# Redesigning a minibinder for a phosphohydrolase

The target is a phosphohydrolase from Eubacteriales.

Target sequence: MSPLNDPREALRRALQYDAGDPKRIQHLIMVYAFAEMIADGEHLPDAQRRVLLTAAALHDIGIHNAQLHYGSSAGKYQELEGPPVVCQLLADWPKDFVEEVCDLVARHHTYTGVDRLTLRILIEADFLVNAYEEGLSEEAVQAGREKLFTTATGKRLLQMLYAV

Starting binder: MKKSEREIRVEENRKAEKEAKKEAAKIVEKEGVNLEDEEEKKLFKKYFADYYIEDVMKNGYEKFWENVIKEAEEIVKEIKEYKKEKQ

The two are predicted to dock like this:
Amino acid sequence: MSPLNDPREALRRALQYDAGDPKRIQHLIMVYAFAEMIADGEHLPDAQRRVLLTAAALHDIGIHNAQLHYGSSAGKYQELEGPPVVCQLLADWPKDFVEEVCDLVARHHTYTGVDRLTLRILIEADFLVNAYEEGLSEEAVQAGREKLFTTATGKRLLQMLYAV
Amino acid sequence: MKKSEREIRVEENRKAEKEAKKEAAKIVEKEGVNLEDEEEKKLFKKYFADYYIEDVMKNGYEKFWENVIKEAEEIVKEIKEYKKEKQ
Repeated sequence: MSPLNDPREALRRALQYDAGDPKRIQHLIMVYAFAEMIADGEHLPDAQRRVLLTAAALHDIGIHNAQLHYGSSAGKYQELEGPPVVCQLLADWPKDFVEEVCDLVARHHTYTGVDRLTLRILIEADFLVNAYEEGLSEEAVQAGREKLFTTATGKRLLQMLYAV
Repeated sequence: MKKSEREIRVEENRKAEKEAKKEAAKIVEKEGVNLEDEEEKKLFKKYFADYYIEDVMKNGYEKFWENVIKEAEEIVKEIKEYKKEKQ
């Protein structure tokens, strides 16, 4: 596999970018792992799988600049700040591929108008990790299941982890 | 046993959720929602959880308390709209 389209290379670059922030690093690794599990369980074609996993590795890459420029790491600011950093980190990758990744990163906290399976899987994977990290109540996990999940694999993982 | 940073954060998040739900309950009752009625109580719980999860996932916990009044107002609208559709 060429390192230019290898999602594991994107993950390595993300970990270097977040060096010294072990909570962010662990979050990225876990989201990447869940996205991979869901993609495989949903039989995502290889081209889409590569875009999805690259986006999973880079989905939070805008957090630092969001905090710096807006005083907030809220999702809307992350969505604005993420794509420029993705383009910077993947400057040596094919432009069309990077544009698809940027689109997912720009929309990963936008839960309406989800029209692609790659974006859905990223949202589901991110929720699986955030629900643990934030200690969401059973009611909140159930609401997340109803509001955010559509894939069978994602729902099975959620049930296995949170007994919903 | 010494609590981890995550355990402290989870305790704080659970406390914040509980207090926000109490405040939202006060607001919806002032606006005519009857939380002694089982159907309205069930709708309140459902809509509160829906708005809470969207806010937390989008904005993080540090901003959700600032939104509780707006969320309660939206819950009132949802319950009233549901009741009109059941007429």

However plausible they look, the structures and binding effects here are computed, not measured.

## D50A

The binder's D50, on helix 2, only grazes the target's A143 and K147. What does D50A do to complex formation?

It is predicted to make little difference, so the starting design remains the current lead. Alanine grazes the same pair, suggesting that the acid contributes little.

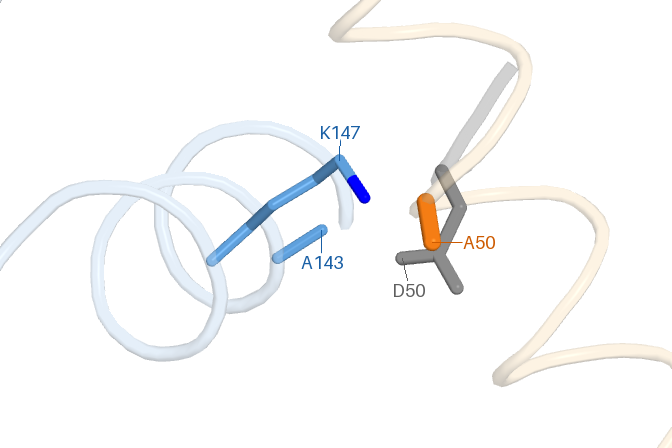
D50A beside target A143 and K147, with the old side chain gray, the new one orange and target residues blue. Dashes in these pictures mark polar contacts in a single prediction; a bond that most other predictions lack is treated as absent in the text.

## E5D, R9K and Y61R

Binder E5 and R9 form salt bridges with target K23 and E134, respectively, and binder Y61 rests against E134. Should E5D, R9K and Y61R enhance or reduce affinity?

They are expected to do neither. D5 loses its bridge and K9 hydrogen-bonds to the target's E133 backbone, while R61 bridges to E134, perhaps compensating.

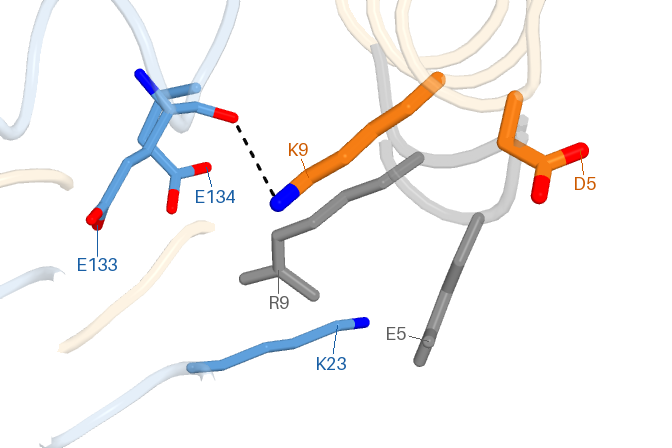
R9K and E5D with target K23, E133 and E134.

## R9N

This candidate changes only R9, the binder's partner for target E134. True or false: R9N strengthens binding?

False; predicted binding is essentially unchanged. Asparagine hydrogen-bonds to E134, so a neutral polar contact seems sufficient.

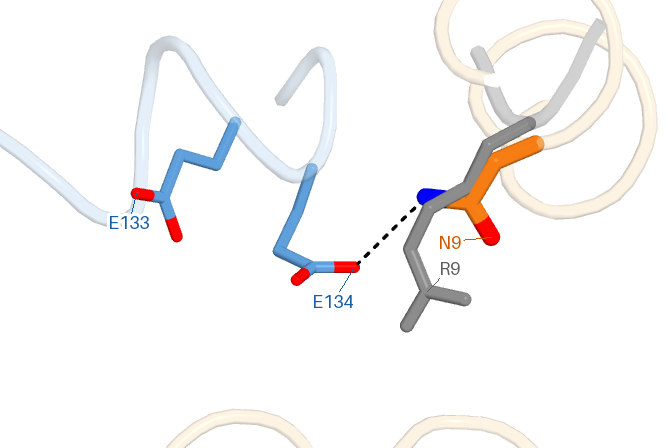
R9N with target E133 and E134.

## R6D and R9A

Binder R6 lies against target Y132 and hydrogen-bonds to its backbone, while R9 pairs with target E134. Can a candidate with R6D and R9A out-bind the current lead?

No, it is predicted to fall short. Its placement on the target is uncertain, but losing both arginines and adding an acid near target glutamates is a plausible cause.

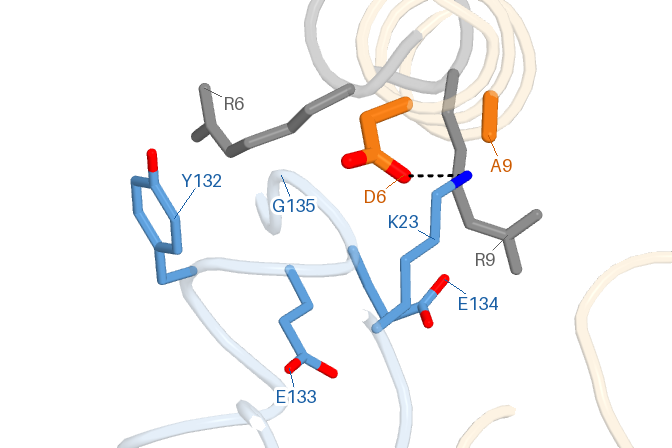
R6D and R9A with target K23 and Y132 through G135.

## K58E

Binder K58 shares a backbone-to-backbone hydrogen bond with target G75. Does the K58E candidate hold on more tightly?

Seemingly not; its modelled grip stays similar. The bond survives the charge reversal, presumably because it involves no side chain.

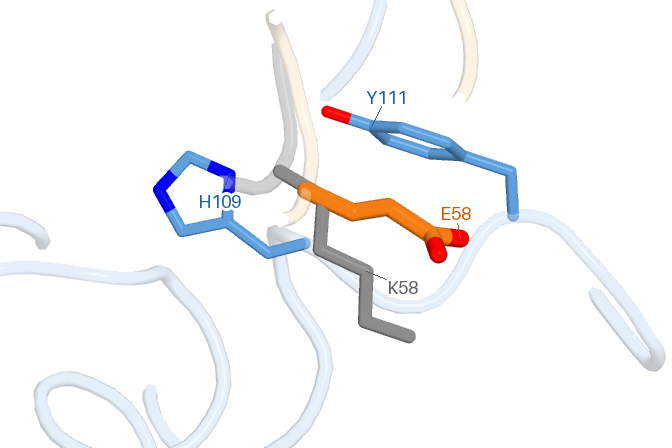
K58E with target H109 and Y111.

## Y52F and I53V

On binder helix 2, Y52 touches target A140, and I53 nestles against target F127, L136, A140 and A143. How do Y52F and I53V affect complex formation?

It is predicted to be favored, and this candidate becomes the current lead. F52 still touches A140, while V53 trades L136 for target G144. The smaller valine may fit this alanine- and glycine-lined surface better, though the replacements arrive together.

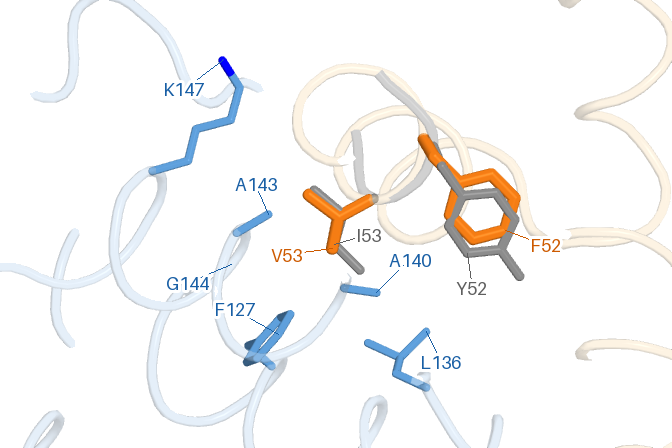
I53V and Y52F with target F127, L136, A140, A143 and G144.

## D50A again

In the current lead, binder D50 presses against target K147. Is D50A now affinity-enhancing or affinity-reducing?

It is expected to be enhancing, and is carried forward. A50 only brushes target A143 and K147. Perhaps the neighboring replacements make it costly to hold a water-loving acid here without a salt bridge. A replacement's value can depend on its surroundings.

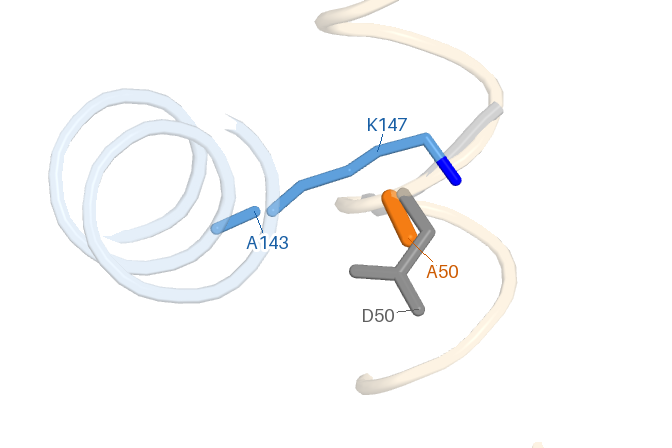
D50A with target A143 and K147.

## E31Y

Binder E31, on helix 1, has no lasting contact with the target. True or false: E31Y strengthens binding?

False; predicted binding gets weaker, so E31 stays. Tyrosine does not engage the target either, and the contacts leave the loss unexplained.

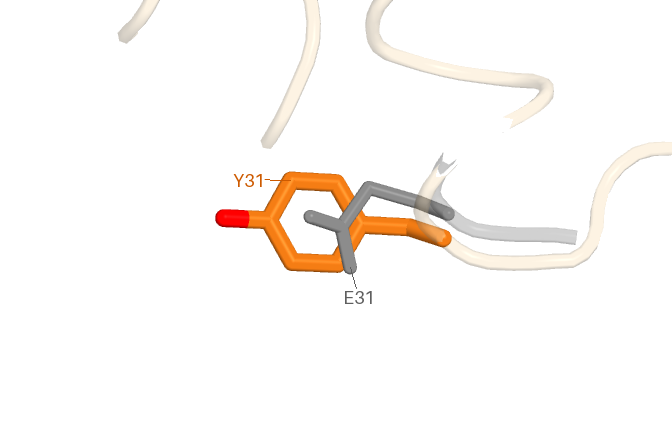
E31Y, with no target residue near enough to draw.

## V10R, E23K and F64L

Binder V10, on helix 1, touches target G135, while binder E23 and F64 make no regular target contact. Can V10R, E23K and F64L together beat the current lead?

Yes, by a large predicted margin, and all are kept. R10 lies against target Y132 and G135 and hydrogen-bonds to the Y132 backbone, a bond that binder R6 gives up. K23 and L64 of the binder stay out of contact, making arginine's long reach the likeliest explanation, though it is not isolated here.

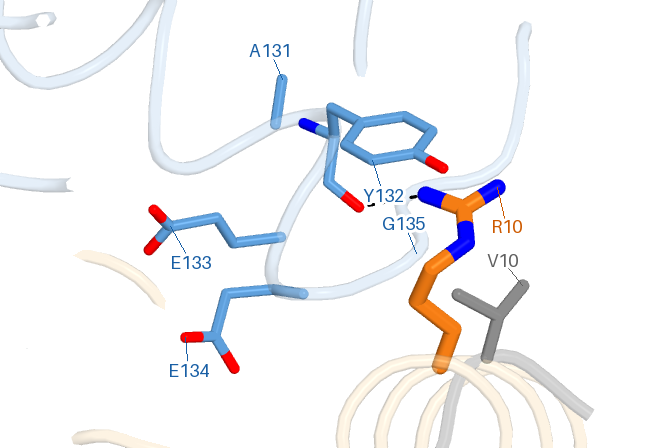
V10R with target A131 through G135.

## R10L, N13H and E62N

Binder R10 holds target Y132 and G135, N13 hydrogen-bonds to the side chain and backbone of target E134, and E62 bonds to target S72. Does a candidate with R10L, N13H and E62N grip more tightly?

Seemingly not; its predicted grip loosens greatly, and no reliable bound arrangement emerges. Leucine's side chain cannot donate arginine's hydrogen bond, which may be part of the cost.

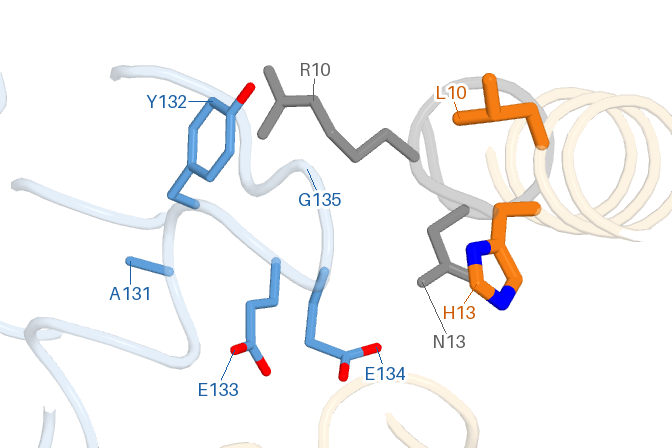
R10L and N13H, overlaid on the earlier design's pose, with target A131 through G135.

## E5R, N13R and E17F

Binder E5 pairs with target K23, while N13 and E17 hydrogen-bond to target E134 and S137, respectively. What do E5R, N13R and E17F do to complex formation?

It is predicted to be strongly disfavored. R13 gains a salt bridge to E134, but R5 puts a positive charge beside target K23, and F17 swaps its hydrogen bonds for contact with target E139. Repulsion and lost bonds probably outweigh the gain.

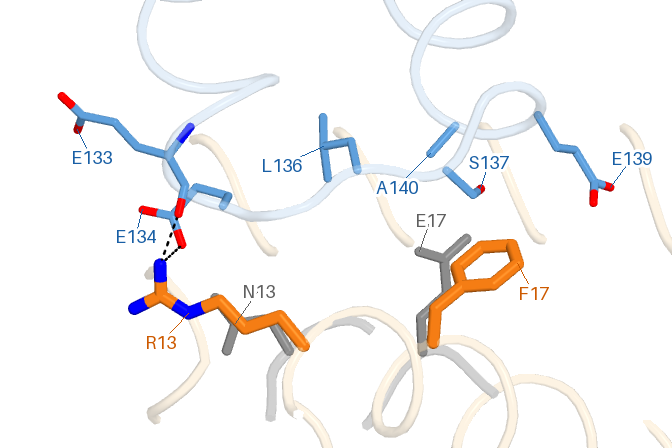
E17F and N13R with target E134, S137, E139 and neighbors.

## N13Q, E17Q and K58Q

Binder N13, E17 and K58 hydrogen-bond to target E134, S137 and G75, respectively. Should N13Q, E17Q and K58Q raise or lower affinity?

They are expected to lower it sharply. Q13 bonds to the backbones of target E133 and G135 instead, and Q17 keeps the S137 side chain but loses its backbone. Q58 retains its bond and adds contacts, so suspicion falls on helix 1, where even similar side chains may have the wrong geometry.

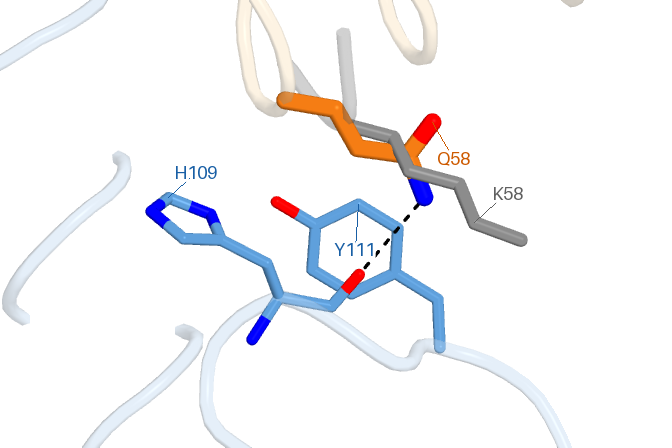
K58Q with target H109 and Y111.

## F52Y

Binder F52 rests on target A140, and F52Y restores the original tyrosine. True or false: this strengthens binding?

False; computed binding hardly changes, and F52 stays. Either ring touches A140, suggesting that I53V drives the earlier paired gain.

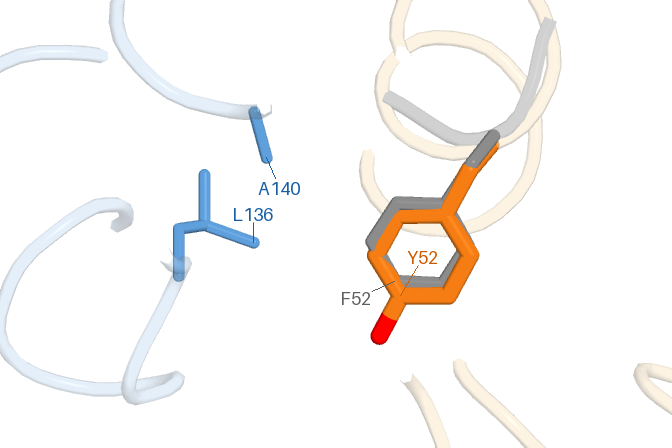
F52Y with target L136 and A140.

## R10I, E54W and M57I

Binder R10 bonds to target Y132, and E54 touches target Y111 and forms a salt bridge with K147. Binder M57 sits among target Y111, F127, N130, E134 and L136. Can R10I, E54W and M57I together out-bind the current lead?

No, the candidate is predicted to fall far short, with no dependable placement. Lost polar bonds could be responsible, as could a branched isoleucine fitting poorly where flexible methionine sits.

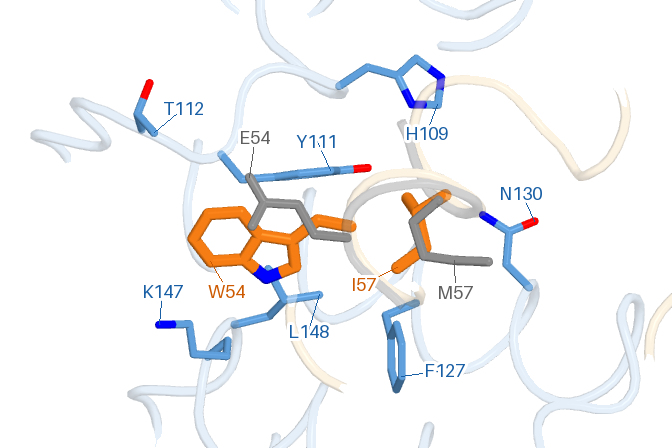
M57I and E54W with target Y111, F127, N130, K147 and neighbors.

## R9H, N13Y and A49R

Binder R9 and N13 make polar contacts with target E134, and A49 touches target E139. Does a candidate with R9H, N13Y and A49R hold on more tightly?

Seemingly not; its modelled grip is much looser. H9 merely touches E134, Y13 shifts to target L136 and A140, and R49 meets target E139 and A143. Binder R10 also loses target Y132, so the added bulk may disrupt helix 1's bonding.

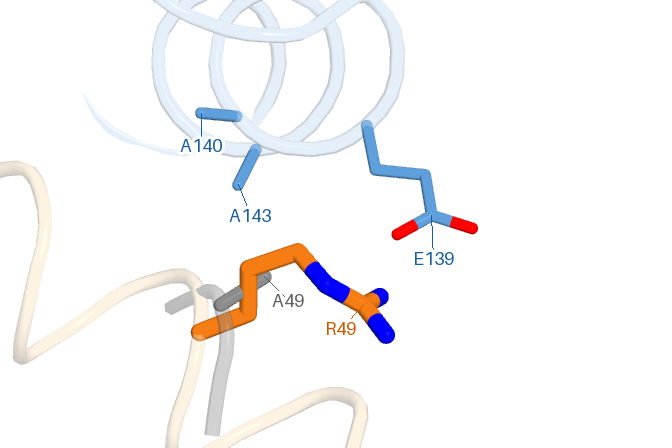
A49R with target E139, A140 and A143.

## E5D, E54K and K58A

Binder E5 and E54 form salt bridges with target K23 and K147, while K58 bonds to target G75. How do E5D, E54K and K58A affect complex formation?

It is predicted to be heavily disfavored. A58 keeps the backbone bond, but both bridges vanish and K54 lies against K147. Since earlier candidates tolerate E5D and K58E, the charge reversal at 54 is the main suspect.

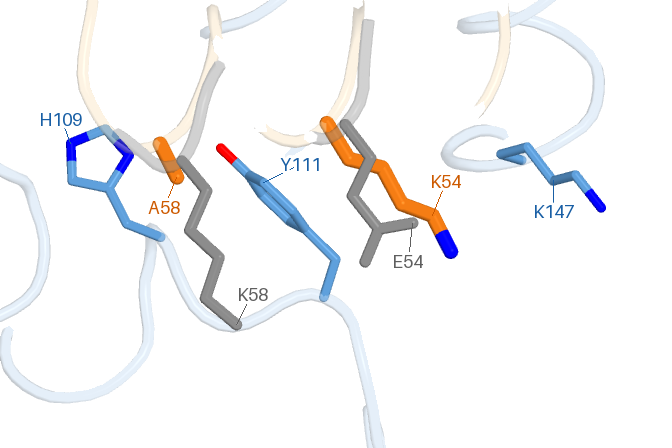
K58A and E54K with target H109, Y111 and K147.

## R10N

Binder R10 touches target Y132 and G135 and bonds to the Y132 backbone. Is R10N affinity-enhancing or affinity-reducing?

It is expected to be strongly reducing, so R10 stays. Asparagine bonds to the G135 backbone but misses Y132, and binder R9 loses its bridge to target E134. This lone replacement suggests that position 10 needs reach as well as polarity.

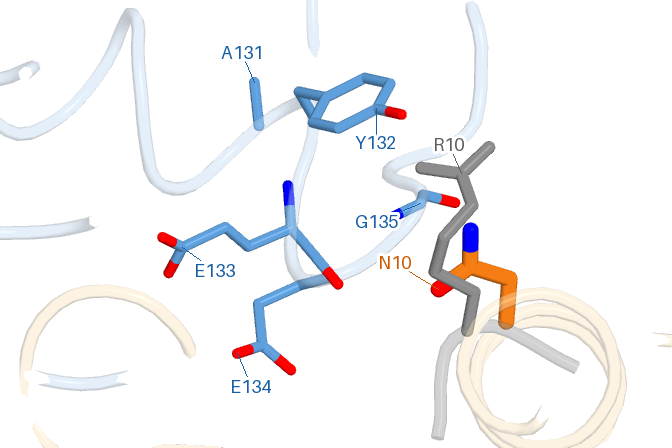
R10N with target A131 through G135.

## What this target wants

The best design carries V10R, E23K, D50A, Y52F, I53V and F64L, and is predicted to bind far better than the start.

Final binder: MKKSEREIRREENRKAEKEAKKKAAKIVEKEGVNLEDEEEKKLFKKYFAAYFVEDVMKNGYEKLWENVIKEAEEIVKEIKEYKKEKQ

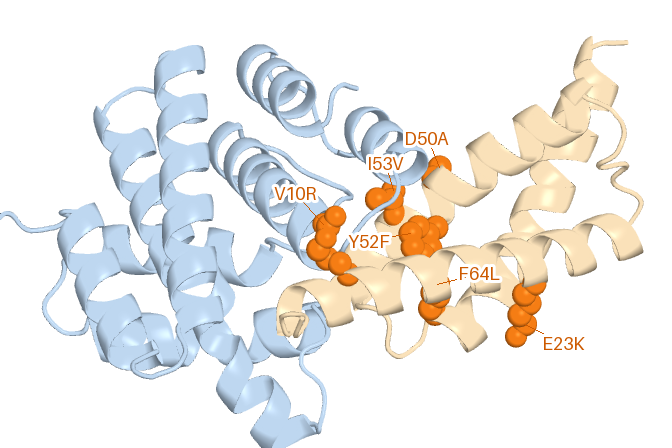
The final complex, with the target pale blue, the binder pale orange and changed side chains as orange spheres.

On binder helix 1, the predictions favor hydrogen bonds to the target's Y132 to S137 stretch, especially its backbone. Arginine at 10 has the most direct support. N13 and E17 also look worth keeping: every candidate replacing either fares much worse, though neither is changed alone. Binder R14 adds backbone bonds but is untested.

On helix 2, they favor small nonpolar side chains, alanine at 50 and probably valine at 53, with either phenylalanine or tyrosine at 52. Glutamate at 54 appears to suit target K147, and methionine at 57 the patch around target Y111 and F127, although both inferences rest on combined replacements.

Binder positions 9 and 58 are more forgiving. The predictions argue against shortening R10, enlarging N13, or placing positive charges opposite the target's K23 and K147.